# Nanobody replacements against a TOBE domain-containing protein

The target was a TOBE domain-containing protein from Gammaproteobacteria.

Target sequence: MPQISARNQFLGRVTGLNLGPINAEVSVDIGGGDRMTALITRGSVENLGLQEGSEVQALVKASSVIIVAGEPKLKLSARNQLRGTVADCRKGAVNGEITLQLAGGKTVTATITNASIDALALKEGDPAVAVIKSSSVILGVAL

Starting nanobody, numbered sequentially along the chain: EVQLVESGGGLVQAGGSLRLSCVASGITLADKILAWYRQPPGNERDWVATIIRDKTMYADSVKGRFTVSRDNAKNTLYLQMNSLEPEDTATYYCWDDTNNIWGQGTLVTVSS

Predicted starting complex, target first:
Amino acid sequence: MPQISARNQFLGRVTGLNLGPINAEVSVDIGGGDRMTALITRGSVENLGLQEGSEVQALVKASSVIIVAGEPKLKLSARNQLRGTVADCRKGAVNGEITLQLAGGKTVTATITNASIDALALKEGDPAVAVIKSSSVILGVAL
Amino acid sequence: EVQLVESGGGLVQAGGSLRLSCVASGITLADKILAWYRQPPGNERDWVATIIRDKTMYADSVKGRFTVSRDNAKNTLYLQMNSLEPEDTATYYCWDDTNNIWGQGTLVTVSS
């Protein structure tokens, strides 16, 4: 049985570490030409034993994913802007889900309000961007 | 407990066909986002095909030759591979994208 409720789980490999005094930016190659940046503490880097080449899981809650229809018309401070096409879009009772497929075949799912789904007017096949703050990315390593 | 087990790989001549199976235990495959990936010798794992509910999507290199399907009664994901080429030689992996679970892989070798 799966142990983790985060809808977005990306197997990847650490390609870089930019260490600050308190925090670190960790760059992760998730395949298909896509990369993710996680902002985590230095303590977490040490506890996880992260270095270039480390295999990691990048975890992102569906509610932490912002969907932009087409291409953003603003420059965004969020470090993760994953381009894809709409593979599925569904309303639920209160919130719905949008799933994008990335160039490498992996998917990204966002949970957003039904009103936002209506406002975005996205259809299957439409281009969209998943926008994720680096601080919203959790990194894990296998035990 | 949760396992995806691929089978159906083997040696086949160019132009031939194979059907791969991925049987799940410990989970049901209905409602899951499921995919096939392949890893050619000495290369990275590449996406092949995805099935989401009733929609299928394919990498350009396999469109028209490969068909992904699902049999919910048998809890099995299939990949029908036709018109095989030597470049299709790879270990093929079943992937549950919803739960982030890989199978162990099945080797396909296409000879000239």

All structures and changes in binding were computed predictions, not laboratory measurements.

## 1. Mutant p.Asp97Glu

The CDR3 replacement p.Asp97Glu improved predicted binding. Asp97 had hydrogen-bonded to the backbone and side chain of target Thr107, a strand residue. Glu97 kept those bonds and also packed against the threonine, probably helped by its extra methylene. Binder Ile52 gained contact with target Asp88. This mutant became the parent sequence.

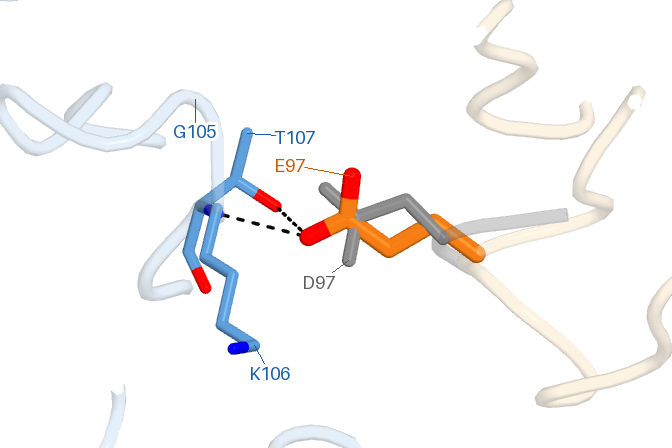
p.Asp97Glu beside target Gly105, Lys106 and Thr107, with the old side chain gray, the new one orange and target residues blue. Each close-up shows one of several predicted models, with close polar atoms joined by dashes; only those that persist from model to model count as bonds in the text.

## 2. Mutant p.Ile52Val

With p.Ile52Val in CDR2, predicted binding was reduced. Both side chains rested against target Asp88, and binder Tyr37 gained a hydrogen bond to the backbone of target Gly104, so the contacts did not explain the loss. The parent sequence kept Ile52.

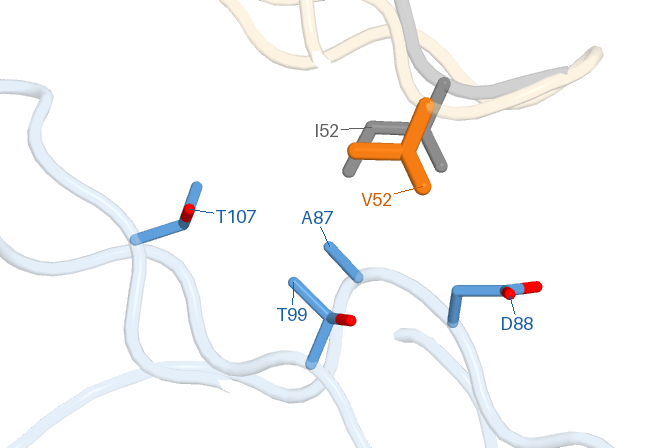
p.Ile52Val with target Ala87, Asp88, Thr99 and Thr107.

## 3. Mutant p.Lys55His

The CDR2 mutant p.Lys55His was less likely to bind, by the model. Lys55 had formed salt bridges with target Asp88 and Glu124, whereas His55 only lay against target Ala87. Histidine is shorter and mostly uncharged, so the lost charge pairing was a plausible cause. Lys55 stayed.

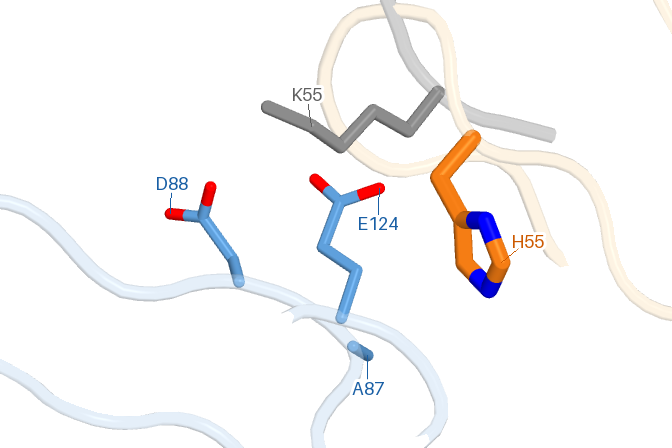
p.Lys55His with target Ala87, Asp88 and Glu124.

## 4. Mutant p.Asn99Val

Predicted binding was essentially unchanged by p.Asn99Val in CDR3. Asparagine and valine both packed against Pro2 near the target's N terminus, suggesting that this contact did not need a polar side chain. The replacement was not kept.

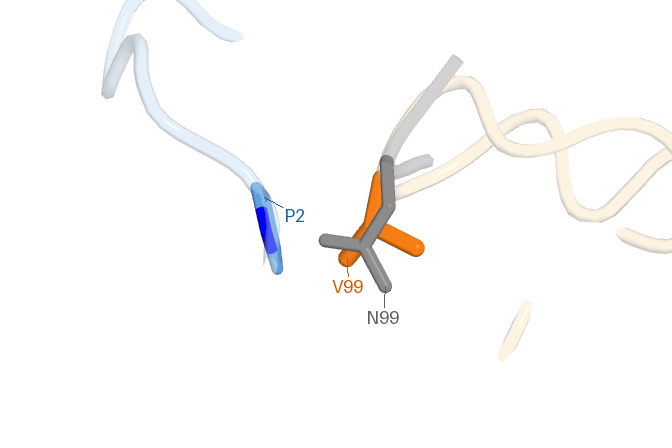
p.Asn99Val beside target Pro2.

## 5. Mutant p.Gly26Trp

In CDR1, p.Gly26Trp made no clear difference to predicted binding. Neither glycine nor the much larger tryptophan made lasting contact with the target, so the added bulk apparently lay outside the interface. The parent sequence stood.

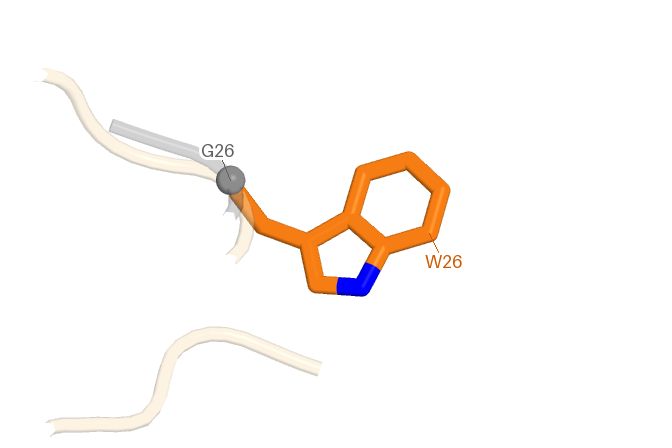
p.Gly26Trp, with no target residue close enough to be drawn.

## 6. Mutant p.Gly26Asp, p.Ile33Val, p.Thr50Gly, p.Thr98Ile

Together, p.Gly26Asp and p.Ile33Val in CDR1, p.Thr50Gly in CDR2 and p.Thr98Ile in CDR3 greatly reduced predicted binding. The mutant could not be placed reliably on the target. Of the replaced residues, only Thr50 had made a firm contact, a hydrogen bond to target Gln101. Glycine lacks its hydroxyl, but no single replacement could be blamed, and none was kept.

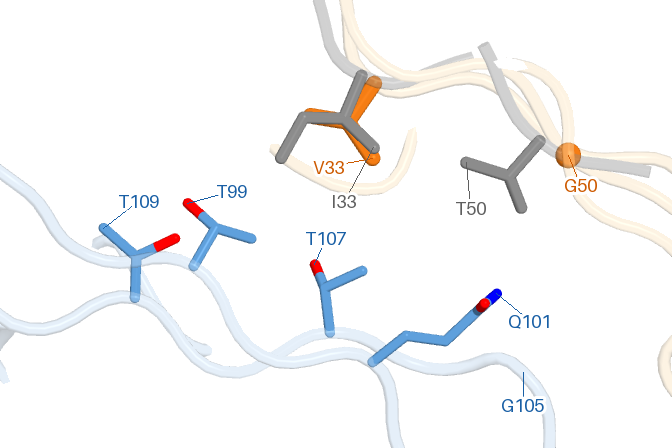
p.Ile33Val and p.Thr50Gly with target Thr99, Gln101, Gly105, Thr107 and Thr109.

## 7. Mutant p.Thr50Val, p.Ile52Leu, p.Asn99Gly, p.Asn100Val

Combining p.Thr50Val and p.Ile52Leu in CDR2 with p.Asn99Gly and p.Asn100Val in CDR3 made the nanobody far less likely to bind, by the model. No dependable complex emerged. In the parent sequence, Thr50 had hydrogen-bonded to target Gln101, while Ile52 and Asn99 lay against target Asp88 and Pro2, respectively. Lost polar groups or altered shape could have contributed. The set was dropped.

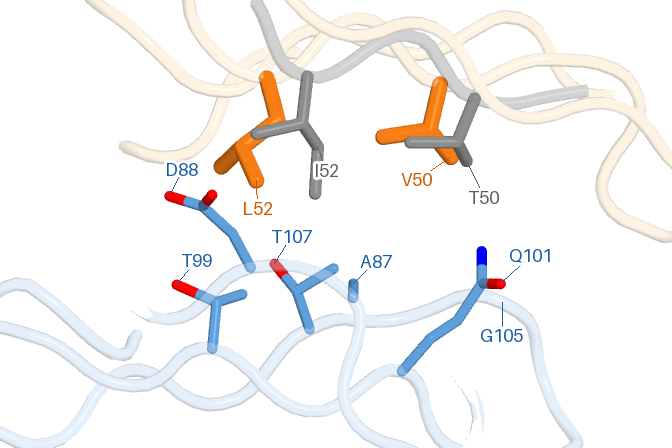
p.Ile52Leu and p.Thr50Val with target Ala87, Asp88, Thr99 and Gln101.

## 8. Mutant p.Asn100Gln

Predicted binding was improved by p.Asn100Gln in CDR3. Asn100 had only grazed target Gln9 and Gln57, both in strands. Gln100 packed against the first and hydrogen-bonded to the second, probably because its amide reached farther. Binder Met57 also gained contact with target Thr85, while binder Asn99 lost its packing with target Pro2. This became the parent sequence, carrying Glu97 and Gln100.

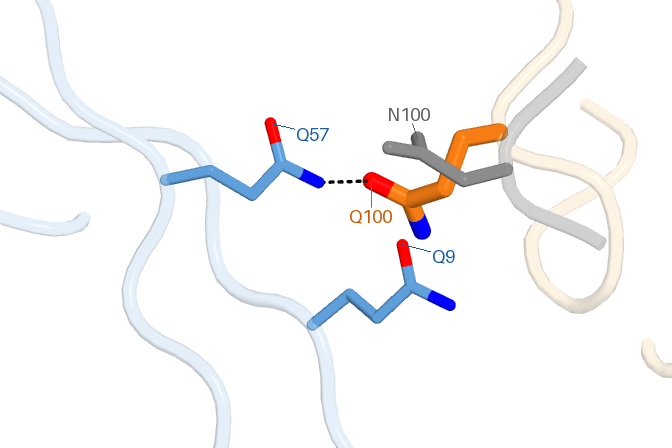
p.Asn100Gln with target Gln9 and Gln57.

## 9. Mutant p.Lys55His

On the new parent sequence, p.Lys55His sharply reduced predicted binding. His55 touched target Ala87 and Glu124 but lacked lysine's salt bridge to the latter, again suggesting that charge mattered here. Binder Glu97 also lost contact with target Lys106, although binder Asn99 returned to target Pro2. Lysine was retained.

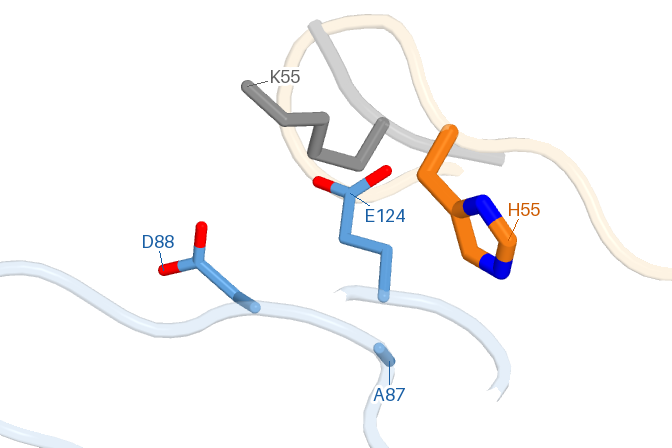
p.Lys55His beside target Ala87, Asp88 and Glu124.

## 10. Mutant p.Thr50Ile, p.Lys55Trp, p.Met57Leu, p.Asn99Tyr

A mutant with p.Thr50Ile, p.Lys55Trp and p.Met57Leu in CDR2 and p.Asn99Tyr in CDR3 was much less likely to bind, by the model. Its position on the target was uncertain. It lacked the groups that had bonded to target Gln101 and Glu124, and the methionine that had lain across target Thr85, Ala87 and Gln101. These effects could not be separated, and the parent sequence remained.

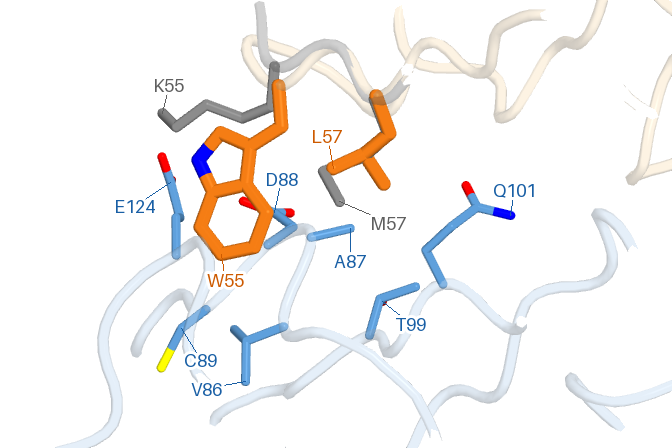
p.Met57Leu and p.Lys55Trp laid onto the parent's pose, with target Ala87, Asp88, Gln101 and Glu124.

## 11. Mutant p.Arg53Lys, p.Met57Phe, p.Glu97Val, p.Gln100Asn

Predicted binding was greatly reduced by p.Arg53Lys and p.Met57Phe in CDR2 together with p.Glu97Val and p.Gln100Asn in CDR3. The nanobody sat differently, with Phe57 against target Glu124 and Gly125, Val97 against target Pro127 and Asn100 against target Arg83. Gone were Arg53's salt bridge to target Asp88 and the CDR3 hydrogen bonds to target Thr107 and Gln57, which the new packing apparently did not make up for. Nothing was carried forward.

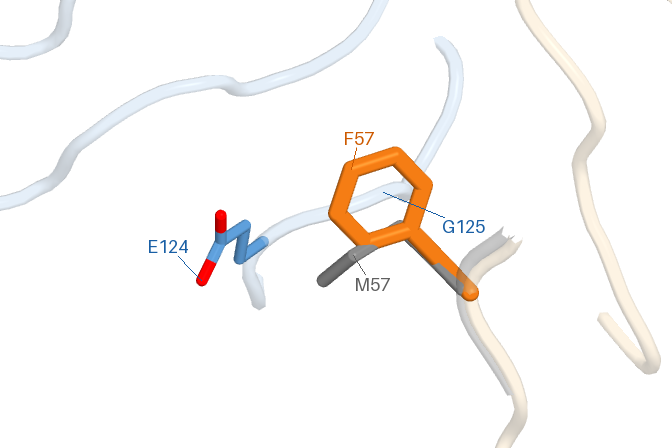
p.Met57Phe with target Glu124 and Gly125, the old binder laid onto the mutant's pose.

## 12. Mutant p.Ile33Leu, p.Thr50Ser, p.Ile52Val, p.Ile101Ala

Spread over all three CDRs, p.Ile33Leu, p.Thr50Ser, p.Ile52Val and p.Ile101Ala strongly reduced predicted binding. No trustworthy arrangement with the target was found. Thr50 had bonded to target Gln101 and Ile52 had rested on target Asp88 and Thr99, while the other two made little or no contact. Most of the replacements were conservative, and the cause was unclear. The set was discarded.

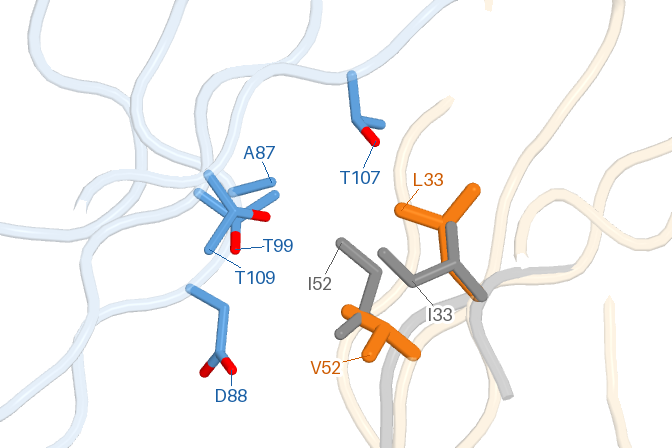
p.Ile52Val and p.Ile33Leu laid onto the parent's pose, with target Asp88, Thr99, Thr107 and Thr109.

## 13. Mutant p.Asn99Ser

The CDR3 replacement p.Asn99Ser left predicted binding about the same. Asn99 had brushed target Met1, and Ser99 brushed target Pro2. As with valine, this light contact seemed indifferent to the side chain. Asn99 stayed.

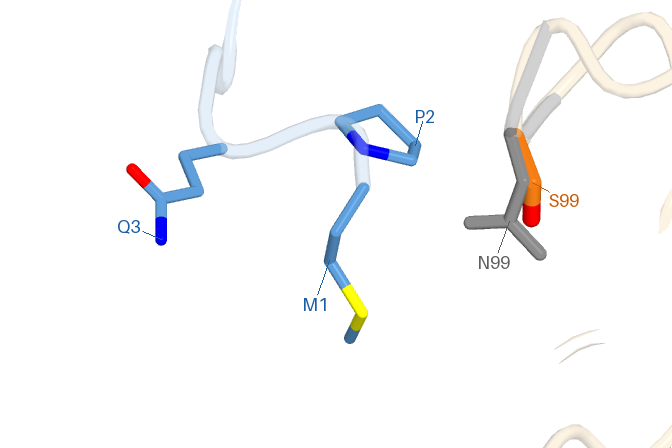
p.Asn99Ser with target Met1, Pro2 and Gln3.

## 14. Mutant p.Glu97Val

Alone, p.Glu97Val in CDR3 made binding far less likely, by the model, and the mutant had no reliable placement. Glu97 had packed along target Lys106 and Thr107 and hydrogen-bonded to the threonine's backbone and side chain. Valine's short, nonpolar side chain cannot make such bonds, which probably explained the loss. Glu97 was kept.

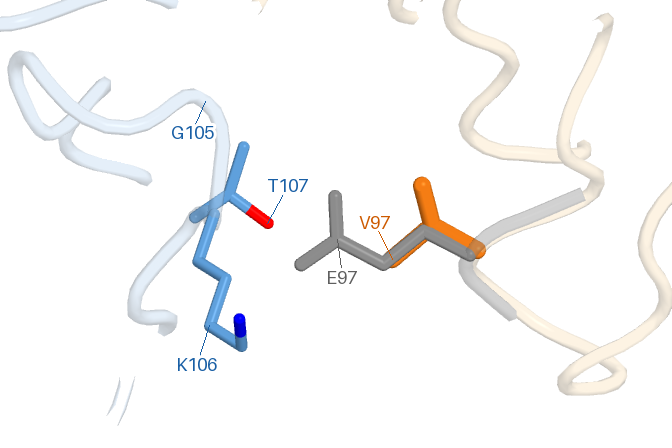
p.Glu97Val laid onto the parent's pose, with target Gly105, Lys106 and Thr107.

## 15. Mutant p.Lys55Leu

A large reduction in predicted binding followed p.Lys55Leu in CDR2. The complex could no longer be modelled with confidence. Leucine could not reproduce lysine's salt bridge to Glu124 in a target loop, and a purely hydrophobic group may have suited that acidic neighbourhood poorly. The parent sequence stood.

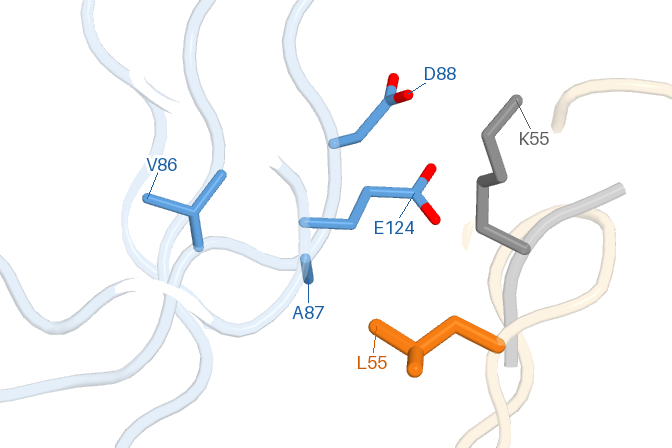
p.Lys55Leu with target Val86, Ala87, Asp88 and Glu124.

## 16. Mutant p.Arg53Phe

With p.Arg53Phe in CDR2, the nanobody was less likely to bind, by the model. Arg53 had formed a salt bridge with target Asp88 while lying against the like-charged target Arg90. Phe53 kept only the packing with Arg90, and binder Lys55 now paired with Asp88, close to Arg90's charge. Arginine's salt bridge seemed to outweigh any repulsion, and Arg53 remained.

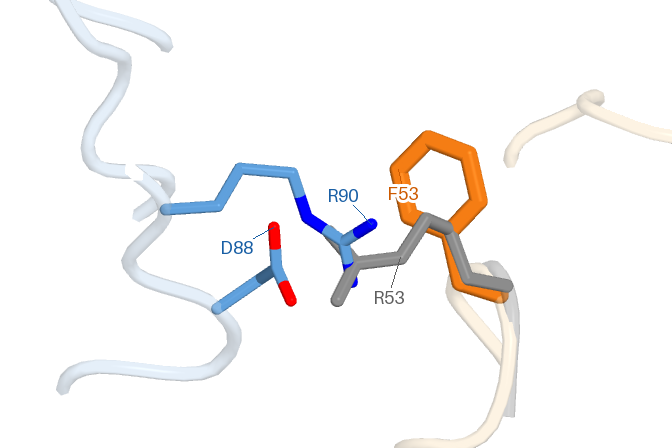
p.Arg53Phe with target Asp88 and Arg90.

## 17. Mutant p.Ile52Val, p.Asp54Thr, p.Lys55His, p.Met57Ala

Together, the CDR2 replacements p.Ile52Val, p.Asp54Thr, p.Lys55His and p.Met57Ala improved predicted binding. Val52 kept contact with target Thr99 and exchanged target Asp88 for Ala87. Thr54 lightly touched target Glu124, His55 packed against target Ala87 and Glu124 without a salt bridge, and Ala57 retained only target Gln101.

Binder Thr50 traded its hydrogen bond to target Gln101 for packing, and binder Arg53 added packing with target Asp88. Binder Trp47 and Glu97 lost contact with target Gln101 and Lys106, respectively.

Val52 and His55 had each reduced predicted binding alone, so their effects appeared to depend on their neighbours. Removing Asp54's charge near an acidic patch, or shrinking residue 57, may have let the loop settle differently, but neither was tested separately. All four entered the parent sequence.

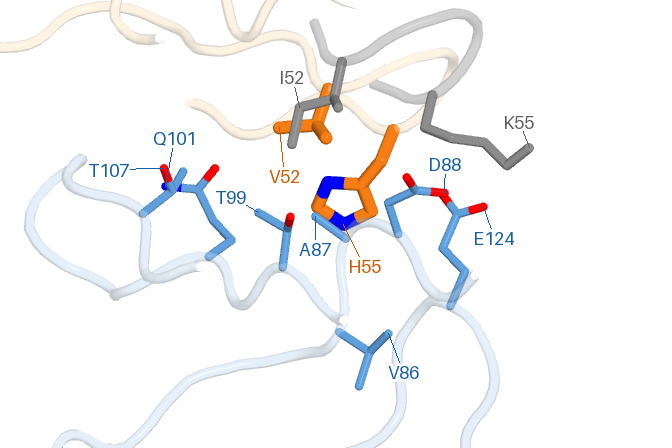
p.Lys55His and p.Ile52Val with target Ala87, Asp88, Thr99, Gln101 and Glu124.

## 18. Mutant p.Arg53Met

Predicted binding was greatly reduced by p.Arg53Met in CDR2. Met53 still lay against target Asp88 but lost both the salt bridge to it and the packing with target Arg90. As with phenylalanine, an uncharged side chain seemed a poor substitute. The replacement was not kept.

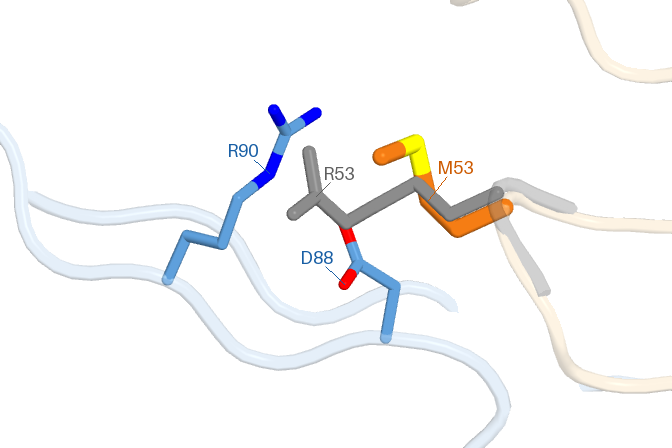
p.Arg53Met with target Asp88 and Arg90.

## Final design

Mutant 17 was the best overall, carrying p.Ile52Val, p.Asp54Thr, p.Lys55His, p.Met57Ala, p.Asp97Glu and p.Asn100Gln. Its predicted binding was greatly improved over the start, and its interface was modelled with moderate confidence.

Final sequence: EVQLVESGGGLVQAGGSLRLSCVASGITLADKILAWYRQPPGNERDWVATIVRTHTAYADSVKGRFTVSRDNAKNTLYLQMNSLEPEDTATYYCWDETNQIWGQGTLVTVSS

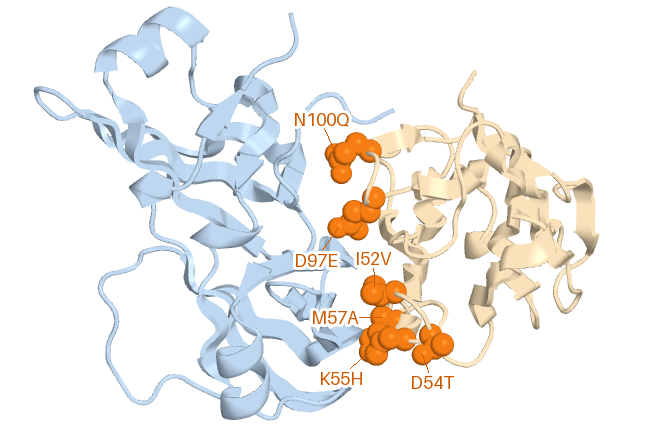
The whole final complex, with the target pale blue, the binder pale orange and side chains that differ from the start as orange spheres.

## What the predictions favored

In CDR3, the predictions favored polar side chains long enough to reach the target's strands: glutamate at 97 for target Thr107, and glutamine at 100 for target Gln9 and Gln57. In CDR2, they favored arginine at 53, paired with target Asp88. Position 55 did best as lysine when varied alone, while histidine was favored only alongside Val52, Thr54 and Ala57, a set covering target Ala87, Thr99, Gln101 and Glu124. Further contacts came from binder Asp31, salt-bridged to target Arg90, binder Ile33 against target Thr107, and framework Trp47 against target Gly104 and Gly105.

The predictions disfavored hydrophobic replacements for the binder's charged residues at 53, 55 and 97. Keeping Thr50 against target Gln101 looked prudent, although it was only ever replaced in combinations. Single replacements at binder positions 26 and 99 offered no predicted gain.